Side-chain changes in a nanobody designed against a Cellulomonas protein

The target was an Activator of Hsp90 ATPase-like protein from Cellulomonas, or possibly one domain of it.

Target sequence: MPAKPTVPVARRTVVEVDVAAPAATVWAHVREPHLIRRWFGWDSPGLDAEIRQIFVDLPAVGQHEDGTRTLTWPHGHDVLAVHPGGEGPTRVAVTRASHDGLSSYDGVFDPVDEGWITFLHQLRFALEVHPGEDRVSLVSTGMDAGGRDDPLLFRAGLHGVRGTPVGSHVEATRPDGSRVGGTLVLRSEHQIGIHLHGIAESLLVLVEEPAARRPPHGVVDAYLSTYGLDDAMLAEARRRWAGWWGAA

The site combined a nonpolar patch (Phe40, Ile54, Val112, Trp116, Phe119), a helix bearing Glu50 and Gln53, strands carrying Asp78, Glu209 and Asp221, and a loop with Arg213 and Arg214.

Starting nanobody (VHH), 124 residues: QVKLEESGGGSVQTGGSLRLTCAASGRTEDINAMGWFRQAPGKEREFVSGILFGWGLTGYADSVKGRFTISRDNAKNTVDLQMNSLKPEDTAIYYCAAGRGGFGFMSASGYDYWGQGTQVTVSS

The predicted pose of the binder on its target:
């Protein structure tokens, strides 16, 4: 049975966030499916089943003497830890086994790493900006990133976020000429996250898969987490979302 | 760029078994998940089972848990779905799908490539 390693595998931190919420609240948001839905993944017919499989059925729950609580997934590869902050913020971290000895890693892009990065930033946003509110997400995946002479992010009005430090104000001029302002909250090798201040406070995450993995230009996936929109506002958000990424 | 070919479909009686195979060809180095979906007449396409390569995670729809098993042969770029204890409600066209991997592997939006489908019919 290959489930029992004979040599210890080094571990790496994939993502850490500090969340301005009590540790018990953060823990509930990694254990209770209806609360997990507020930050994990994106709306689809399969989302509820995936949440149950990943967060309820598979992990082992751990509790440590320092108050840290953990979810540990099979084979010990992924661990999500919730560290109480005492009087400070709660820290949430995902650690994973190193890429050494993982034959499936291509040296360029690990889609599970990228998912954890996105989701923990969505968790922080949900708890800090929209406590108690349910999420509706909008998704555009598999978009050609465009060649050097016509990048998708330039057409989307988002080229101005390159090189911008986290915490800075950013603006996008969308293809329909409308403008939306935001604050950059995530920058990593493959991701940009923007807290948008438009119709309502929302979180836009862009994930860029490089050309080496997805020729000829790479692929962009775009995800928007929205909260508290009534039906009319949500319908408008869906129309603007479709126009944001559509062909020029 | 990626071509998916399903095989193993057919007709069986209630309680029977079938084994579906999906073979991927072309630029398969960027595939990190494979799965099975099905569509019965008049219904939407639904997830059946999937496997996420890098994490090694398998997922199943509740309606097939305990009866269906997904497995992967890394060397051959194939994924099999062993379907046991088949019921009339399992009757559908079964589609193989492949994608970049990551989360969302239990949803059609997590997949970029699709096969043509193979019919499974379970009679009373």
């Amino acid at each position: 049975m290959p489930a029992k390693p004979t040599v210890p595998v080094a571990r790496r931190t994939v993502v850490e966030v500090d969340v301005a919420a009590p540790a018990a609240t953060v823990w509930a948001h990694v254990r209770e499916p209806h609360l997990i839905r507020r930050w994990f993944g994106w709306d689809s017919p399969g989302l509820d089943a995936e949440i149950r499989q990943i967060f309820v059925d598979l992990p082992a729950v751990g509790q440590h003497e320092d108050g840290t609580r953990t979810l540990t997934w099979p084979h010990g590869h992924d661990v999500l830890a919730v560290h109480p902050g005492g009087e400070g913020p709660t820290r949430v971290a995902v650690t994973r086994a190193s890429h050494d000895g993982l034959s499936s890693y291509d040296g360029v892009f690990d889609p599970v790493d990228e998912g954890w990065i996105t989701f923990l930033h969505q968790l922080r946003f949900a708890l800090e900006v929209h406590p108690g509110e349910d999420r509706v997400s909008l998704v555009s995946t598999g978009m050609d990133a465009g060649g050097r002479d016509d990048p998708l992010l330039f057409r989307a009005g988002l080229h101005g976020v390159r090189g911008t430090p986290v915490g800075s104000h950013v603006e996008a001029t969308r293809p329909d000429g409308s403008r939306v302002g935001g604050t950059l909250v995530l920058r990593s090798e493959h991701q940009i996250g923007i807290h948008l201040h438009g119709i309502a406070e929302s979180l836009l995450v862009l994930v860029e898969e490089p050309a080496a993995r997805r020729p000829p230009h790479g692929v962009v996936d775009a995800y928007l987490s929205t909260y508290g929109l009534d039906d009319a506002m949500l319908a408008e958000a869906r129309r603007r979302w479709a126009g944001w990424w559509g062909a020029a | 760029q990626v071509k998916l070919e399903e095989s193993g479909g057919g007709s069986v009686q209630t309680g029977g078994s079938l084994r579906l195979t999906c073979a991927a060809s072309g630029r398969t180095e960027d595939i990190n998940a494979m799965g099975w979906f099905r569509q019965a007449p008049g219904k939407e396409r639904e997830f059946v089972s999937g496997i996420l390569f890098g994490w090694g995670l398998t997922g199943y729809a509740d309606s097939v848990k305990g009866r269906f098993t997904i497995s992967r042969d890394n060397a051959k770029n194939t994924v099999d779905l062993q379907m046991n204890s088949l019921k009339p409600e399992d009757t559908a066209i079964y589609y193989c799908a492949a994608g970049r991997g990551g989360f969302g592997f239990m949803s059609a939006s997590g997949y970029d490539y699709w096969g043509q489908g193979t019919q499974v019919t379970v009679s009373s």

Numbering is sequential along each chain, not by an antibody scheme. Each step changed the baseline, the best binder so far. All structures and outcomes were computed rather than measured, and real binding may differ.

Step 1. The predicted effect of G110K on affinity was beneficial. In CDR3, Gly110 had no consistent contact, whereas lysine grazed target Asp221 and Tyr223. Elsewhere, binder Asn32 settled against target Pro111, and binder Asp62 formed a salt bridge with target Arg52. Positive charge near an acidic residue may have helped, though the lysine formed no salt bridge. This variant became the baseline.

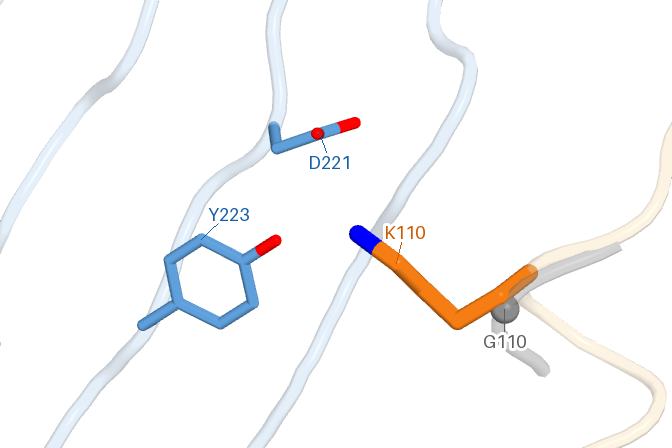
G110K beside target Asp221 and Tyr223, with the old side chain gray, the new one orange and target residues blue. Throughout, dashed lines are the polar contacts of just the one model drawn; the text follows the consensus of the predictions, so the two can differ.

Step 2. For D30E, R100W, F103R and G104N, the predicted binding verdict was strongly unfavorable, and no reliable pose emerged. Binder Asp30 had paired with target Arg214, Arg100 with target Glu209 and Asp221, and the Gly104 backbone had hydrogen-bonded to target Glu50. Binder Phe103 had filled the nonpolar patch. Putting a charge in that patch while removing the Arg100 salt bridges was plausibly costly, but neither effect was isolated. The baseline stood.

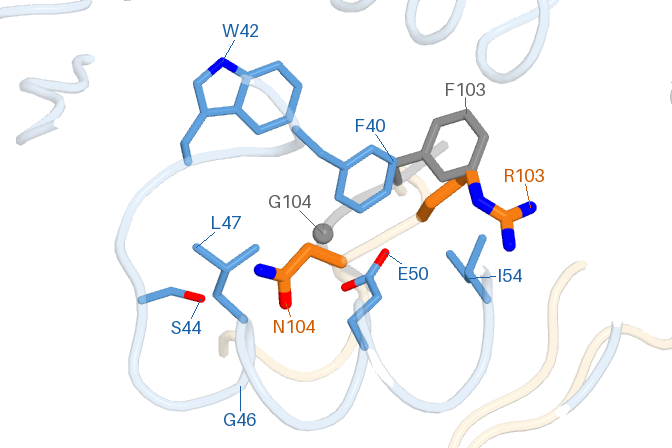
F103R and G104N laid onto the earlier pose, near target Phe40, Trp42, Glu50 and Ile54.

Step 3. After R27Y, R100H, G104A and F105M, the binder showed a large predicted loss in affinity and had no dependable pose. Binder Arg27 had hydrogen-bonded to the backbone of target Ala212, while Gly104 and Phe105 had met target Glu50. Histidine, shorter than arginine and mostly neutral, was probably a poor partner for the target's Glu209/Asp221 acidic pair. The set was dropped.

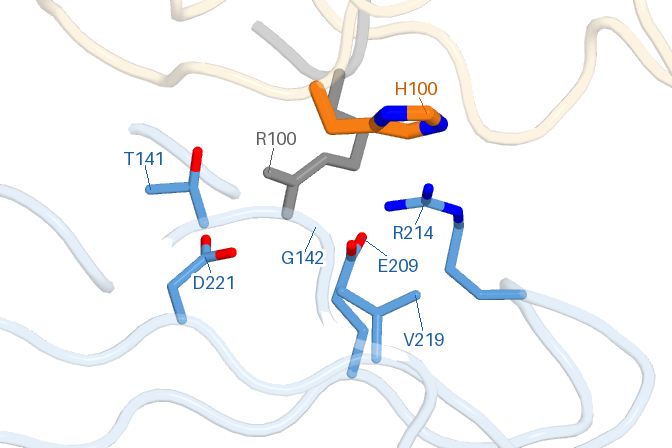
R100H near target Glu209, Arg214 and Asp221.

Step 4. Carrying W55Y, R100L, M106Q and S109R, the binder was predicted to bind more strongly, in a shifted pose. In CDR2, Tyr55 kept the tryptophan's contacts with target Trp73, Asp78 and Val112, and added packing and a hydrogen bond with Trp116. Arg109, where serine had only brushed target Thr141, took over the salt bridges to the acidic pair, while Leu100 lay against target Asp106, Pro111 and Arg213. Gln106 gave up the methionine's packing on the target's Glu50 helix. The pair thus seemed to accept a positive charge from another position. All four changes were carried forward, with none separately credited.

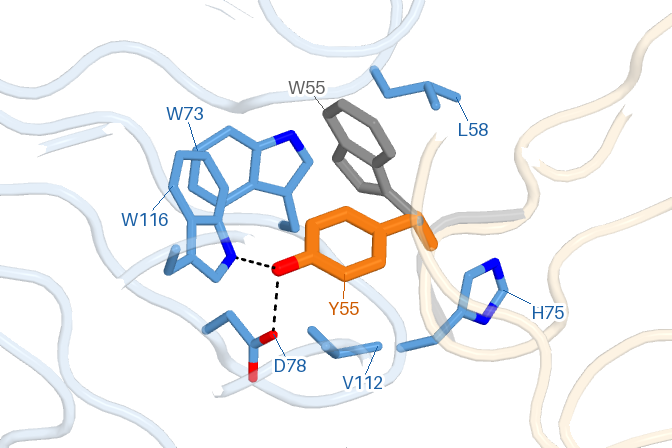
W55Y among target Trp73, Asp78, Val112 and Trp116, with the old binder laid onto the new pose.

Step 5. With I31L, L57I, Q106F and K110E, the modelled interaction was much weaker than the baseline's. Binder residue 31 lost a faint contact with target Ser104, Ile57 lost the leucine's contact with target Glu50, and Phe106 gained packing along that helix. Glu110 exchanged a light touch on target Trp42 for one on Thr141. Reversing a charge near the acidic pair may have outweighed the added packing. The baseline was retained.

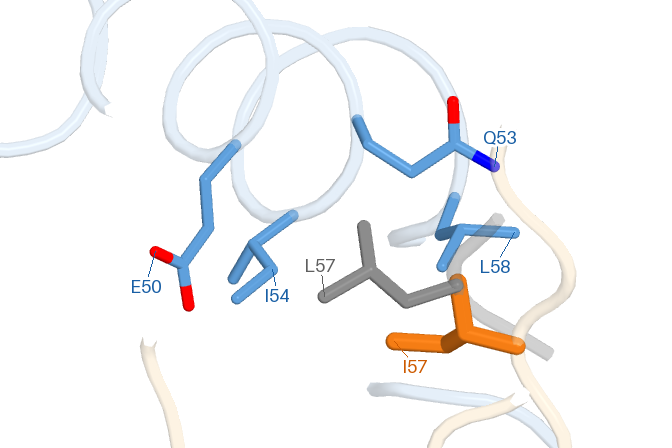
L57I against target Glu50, Gln53, Ile54 and Leu58.

Step 6. The expected effect of E29S, G54A, Q106L and R109S on affinity was strongly detrimental. Binder residues 29 and 54 made only marginal contacts before and after, and Leu106 rested on target Gly46. Ser109 could not replace the arginine's salt bridges to Glu209 and Asp221, a likely contributor, and binder Tyr55 lost packing on target Val112 and Trp116. Nothing was kept.

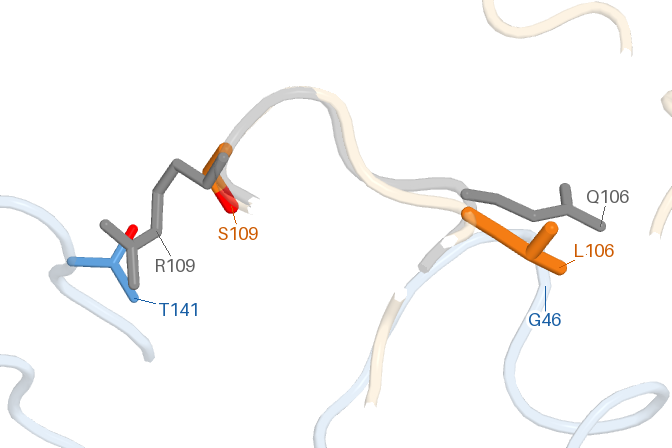
R109S and Q106L near target Thr141 and Gly46, with the old binder laid onto the new pose.

Step 7. For G99S, Q106L, R109S and K110A, the computed binding verdict was highly unfavorable. In a shifted pose, Leu106 lay along target Gly46, Ala49 and Glu50, while Ser99 and Ala110 made no lasting contact. Ser109 hydrogen-bonded to target Thr141 through its backbone, but the salt bridges were gone. Extra helix packing apparently could not offset the removal of two positive charges. The baseline remained.

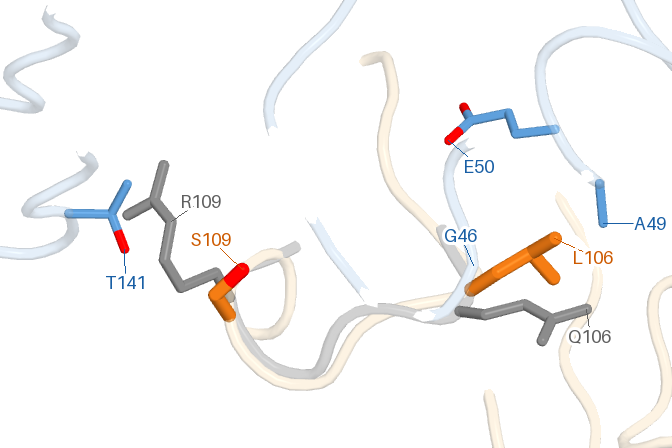
R109S and Q106L near target Thr141, Gly46, Ala49 and Glu50, with the old binder laid onto the new pose.

Step 8. After F53L, predicted affinity was about level with the baseline. Neither side chain at this CDR2 position made steady contact with the target, which probably explained the tolerance. The change was not adopted.

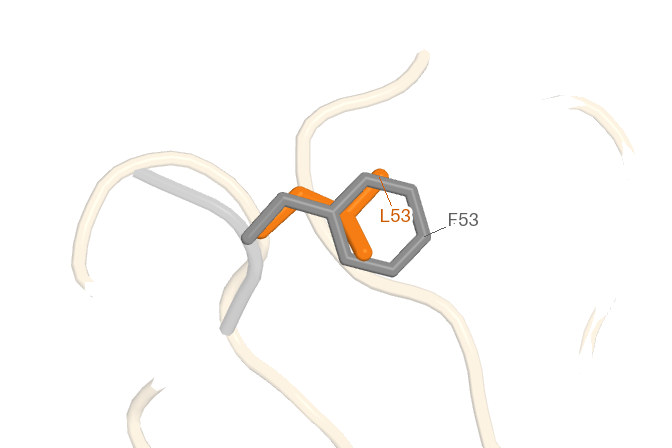
F53L, with no target residue close enough to be drawn.

Step 9. Carrying N32L, G54D, G101F and R109K, the binder was expected to be much weaker. Leu32 packed on target Pro111 instead of Ser104, Asp54 gained a salt bridge to target Arg96, and Phe101, like the glycine, only skimmed Pro111. Lys109 preserved the charge but merely brushed target Thr141, without engaging the acidic pair. Placement of the charge therefore appeared to matter as well as its sign. The variant was discarded.

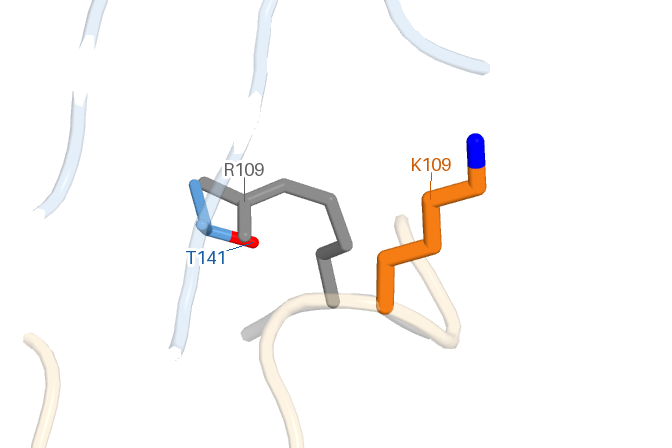
R109K near target Thr141, with the old binder laid onto the new pose.

Step 10. With F105Y, the predicted interaction was far weaker. Tyrosine packed on target Glu50, which phenylalanine had only grazed, and binder Leu100 lost contact with target Asp106. These small differences did not explain so large a loss. The baseline was unchanged.

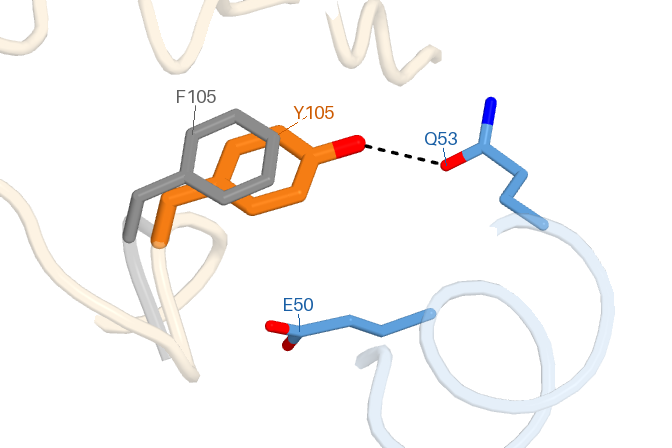
F105Y beside target Glu50 and Gln53.

Step 11. The modelled effect of E29S, N32E, G101A and R109S on affinity was detrimental. Ser29 packed on target Ser103 and Ser104, Glu32 sat close to the like-charged target Asp110, and Ala101 stayed at the edge of target Pro111. Ser109 again lost the salt bridges, but binder Lys110 now paired with Glu209. That partial replacement may explain why the loss was milder than in steps 6 and 7. The set was not kept.

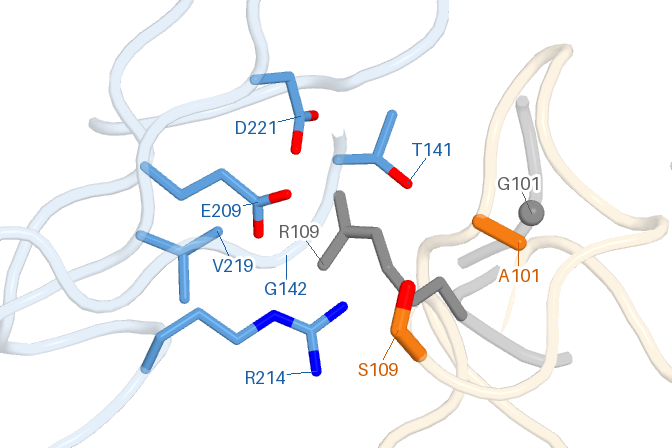
R109S and G101A near target Thr141, Glu209, Arg214 and Asp221.

Step 12. For N32A, G56E, F105Y and R109H, the predicted binding verdict was strongly unfavorable. The pose shifted, with Ala32 and Glu56 making only slight contacts and Tyr105 hydrogen-bonding to target Gln53. His109 packed on target Trp42, Val139 and Thr141 but left the acidic pair without its arginine. Either that loss or the tyrosine, unfavorable alone in step 10, could have contributed. The baseline stood.

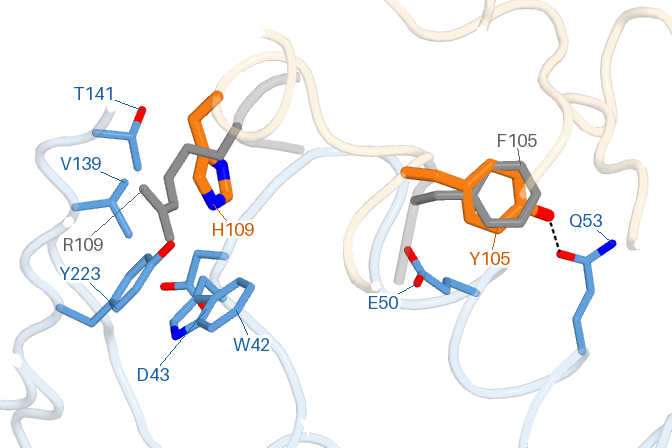
R109H and F105Y near target Trp42, Val139, Thr141, Glu50 and Gln53, with the old binder laid onto the new pose.

Step 13. After E29S, G99S, G101K and F105Y, the binder showed a predicted gain in affinity. Both serines made little or no contact. In a shifted pose, Lys101 formed salt bridges with Glu209 and Asp221, where glycine had only grazed target Pro111, and binder Arg109 turned to the backbone of target Val139. Tyr105 packed on target Glu50 and hydrogen-bonded to Gln53, and binder Asp30 paired with target Arg213. Since F105Y had lost ground alone, its effect seemed to depend on context, with Lys101 a plausible but untested source of the gain. This variant became the baseline.

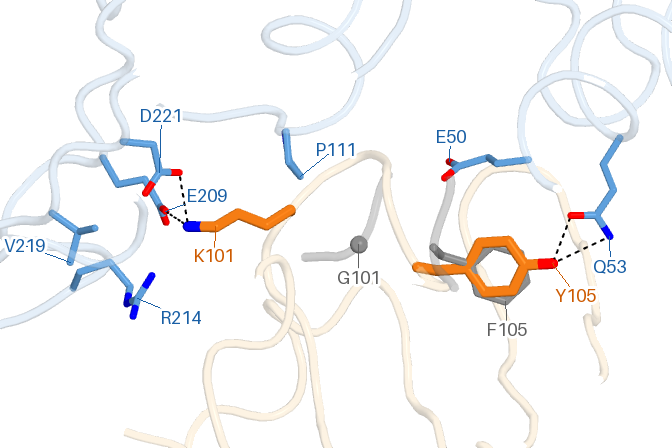
G101K and F105Y near target Glu209, Asp221, Glu50 and Gln53, with the old binder laid onto the new pose.

Step 14. Carrying F103Y, the binder was predicted to be far weaker. Tyrosine kept contact with target Gly115 and Phe119, reached Trp42 and hydrogen-bonded to Tyr223, but lost Phe40, Ile54, Val112 and Trp116. The hydroxyl apparently drew the ring away from much of the nonpolar patch, a cost the hydrogen bond did not repay. Phe103 was retained.

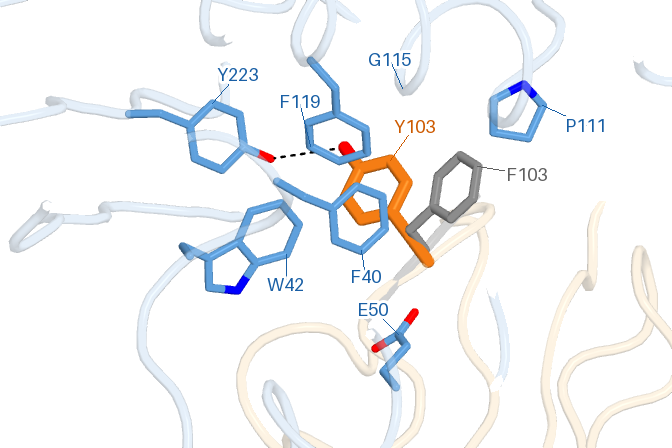
F103Y among target Phe40, Trp42, Gly115, Phe119 and Tyr223.

Step 15. With R27I, G102L, F103R and Y113T, the computed interaction was much weaker, and no trustworthy pose was found. Isoleucine could not supply the hydrogen bond from binder Arg27 to target Ala212, while Gly102 and Tyr113 had made only glancing contacts. As in step 2, replacing the nonpolar anchor with arginine was a likely cause, though not isolated. The baseline was kept.

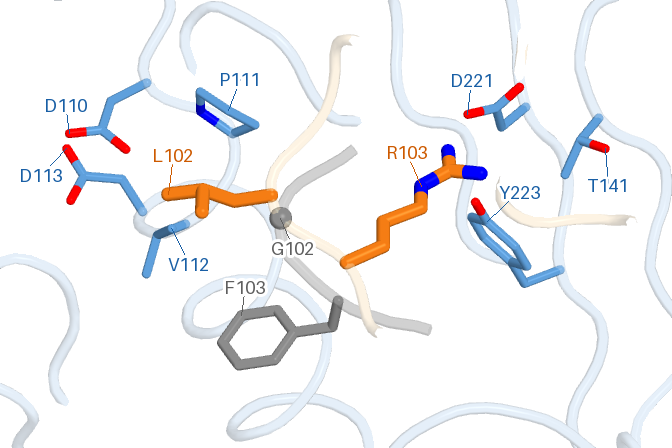
F103R and G102L laid onto the earlier pose, near target Pro111, Val112, Asp221 and Tyr223.

The best design was that of step 13, which combined the changes from steps 1, 4 and 13. It was predicted to bind far better than the starting nanobody, with a confidently modelled interface.

Final sequence: QVKLEESGGGSVQTGGSLRLTCAASGRTSDINAMGWFRQAPGKEREFVSGILFGYGLTGYADSVKGRFTISRDNAKNTVDLQMNSLKPEDTAIYYCAASLKGFGYQSARKYDYWGQGTQVTVSS

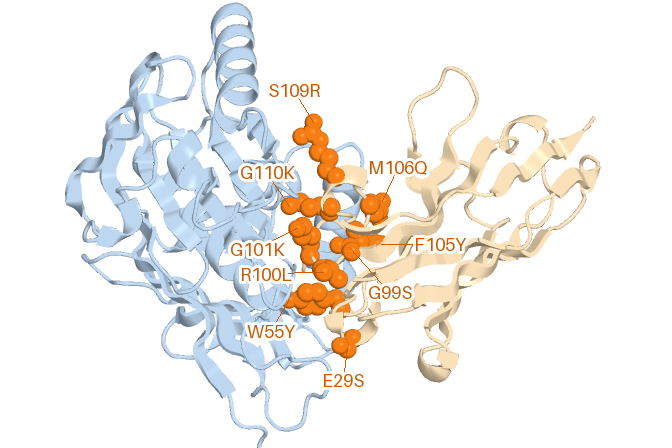
The final complex, with the target pale blue, the binder pale orange and side chains that differ from the start as orange spheres.

For this target, the predictions favored phenylalanine at binder position 103 in the nonpolar patch, and a long, positive side chain reaching target Glu209 and Asp221, supplied in turn by Arg100, Arg109 and Lys101. Lysine was also favored over glycine at 110. Supporting contacts, not shown to be beneficial individually, came from an aromatic hydrogen-bond donor at 55 by target Asp78 and Trp116, from Leu57, Gly104 and Tyr105 along the Glu50 helix, and from Asp30 and Asp112 opposite target Arg213 and Arg214. The predictions argued against a hydroxyl or positive charge at 103, tyrosine at 105 introduced on its own, and sets of changes that placed an acid at 110 or left the acidic pair without a partner.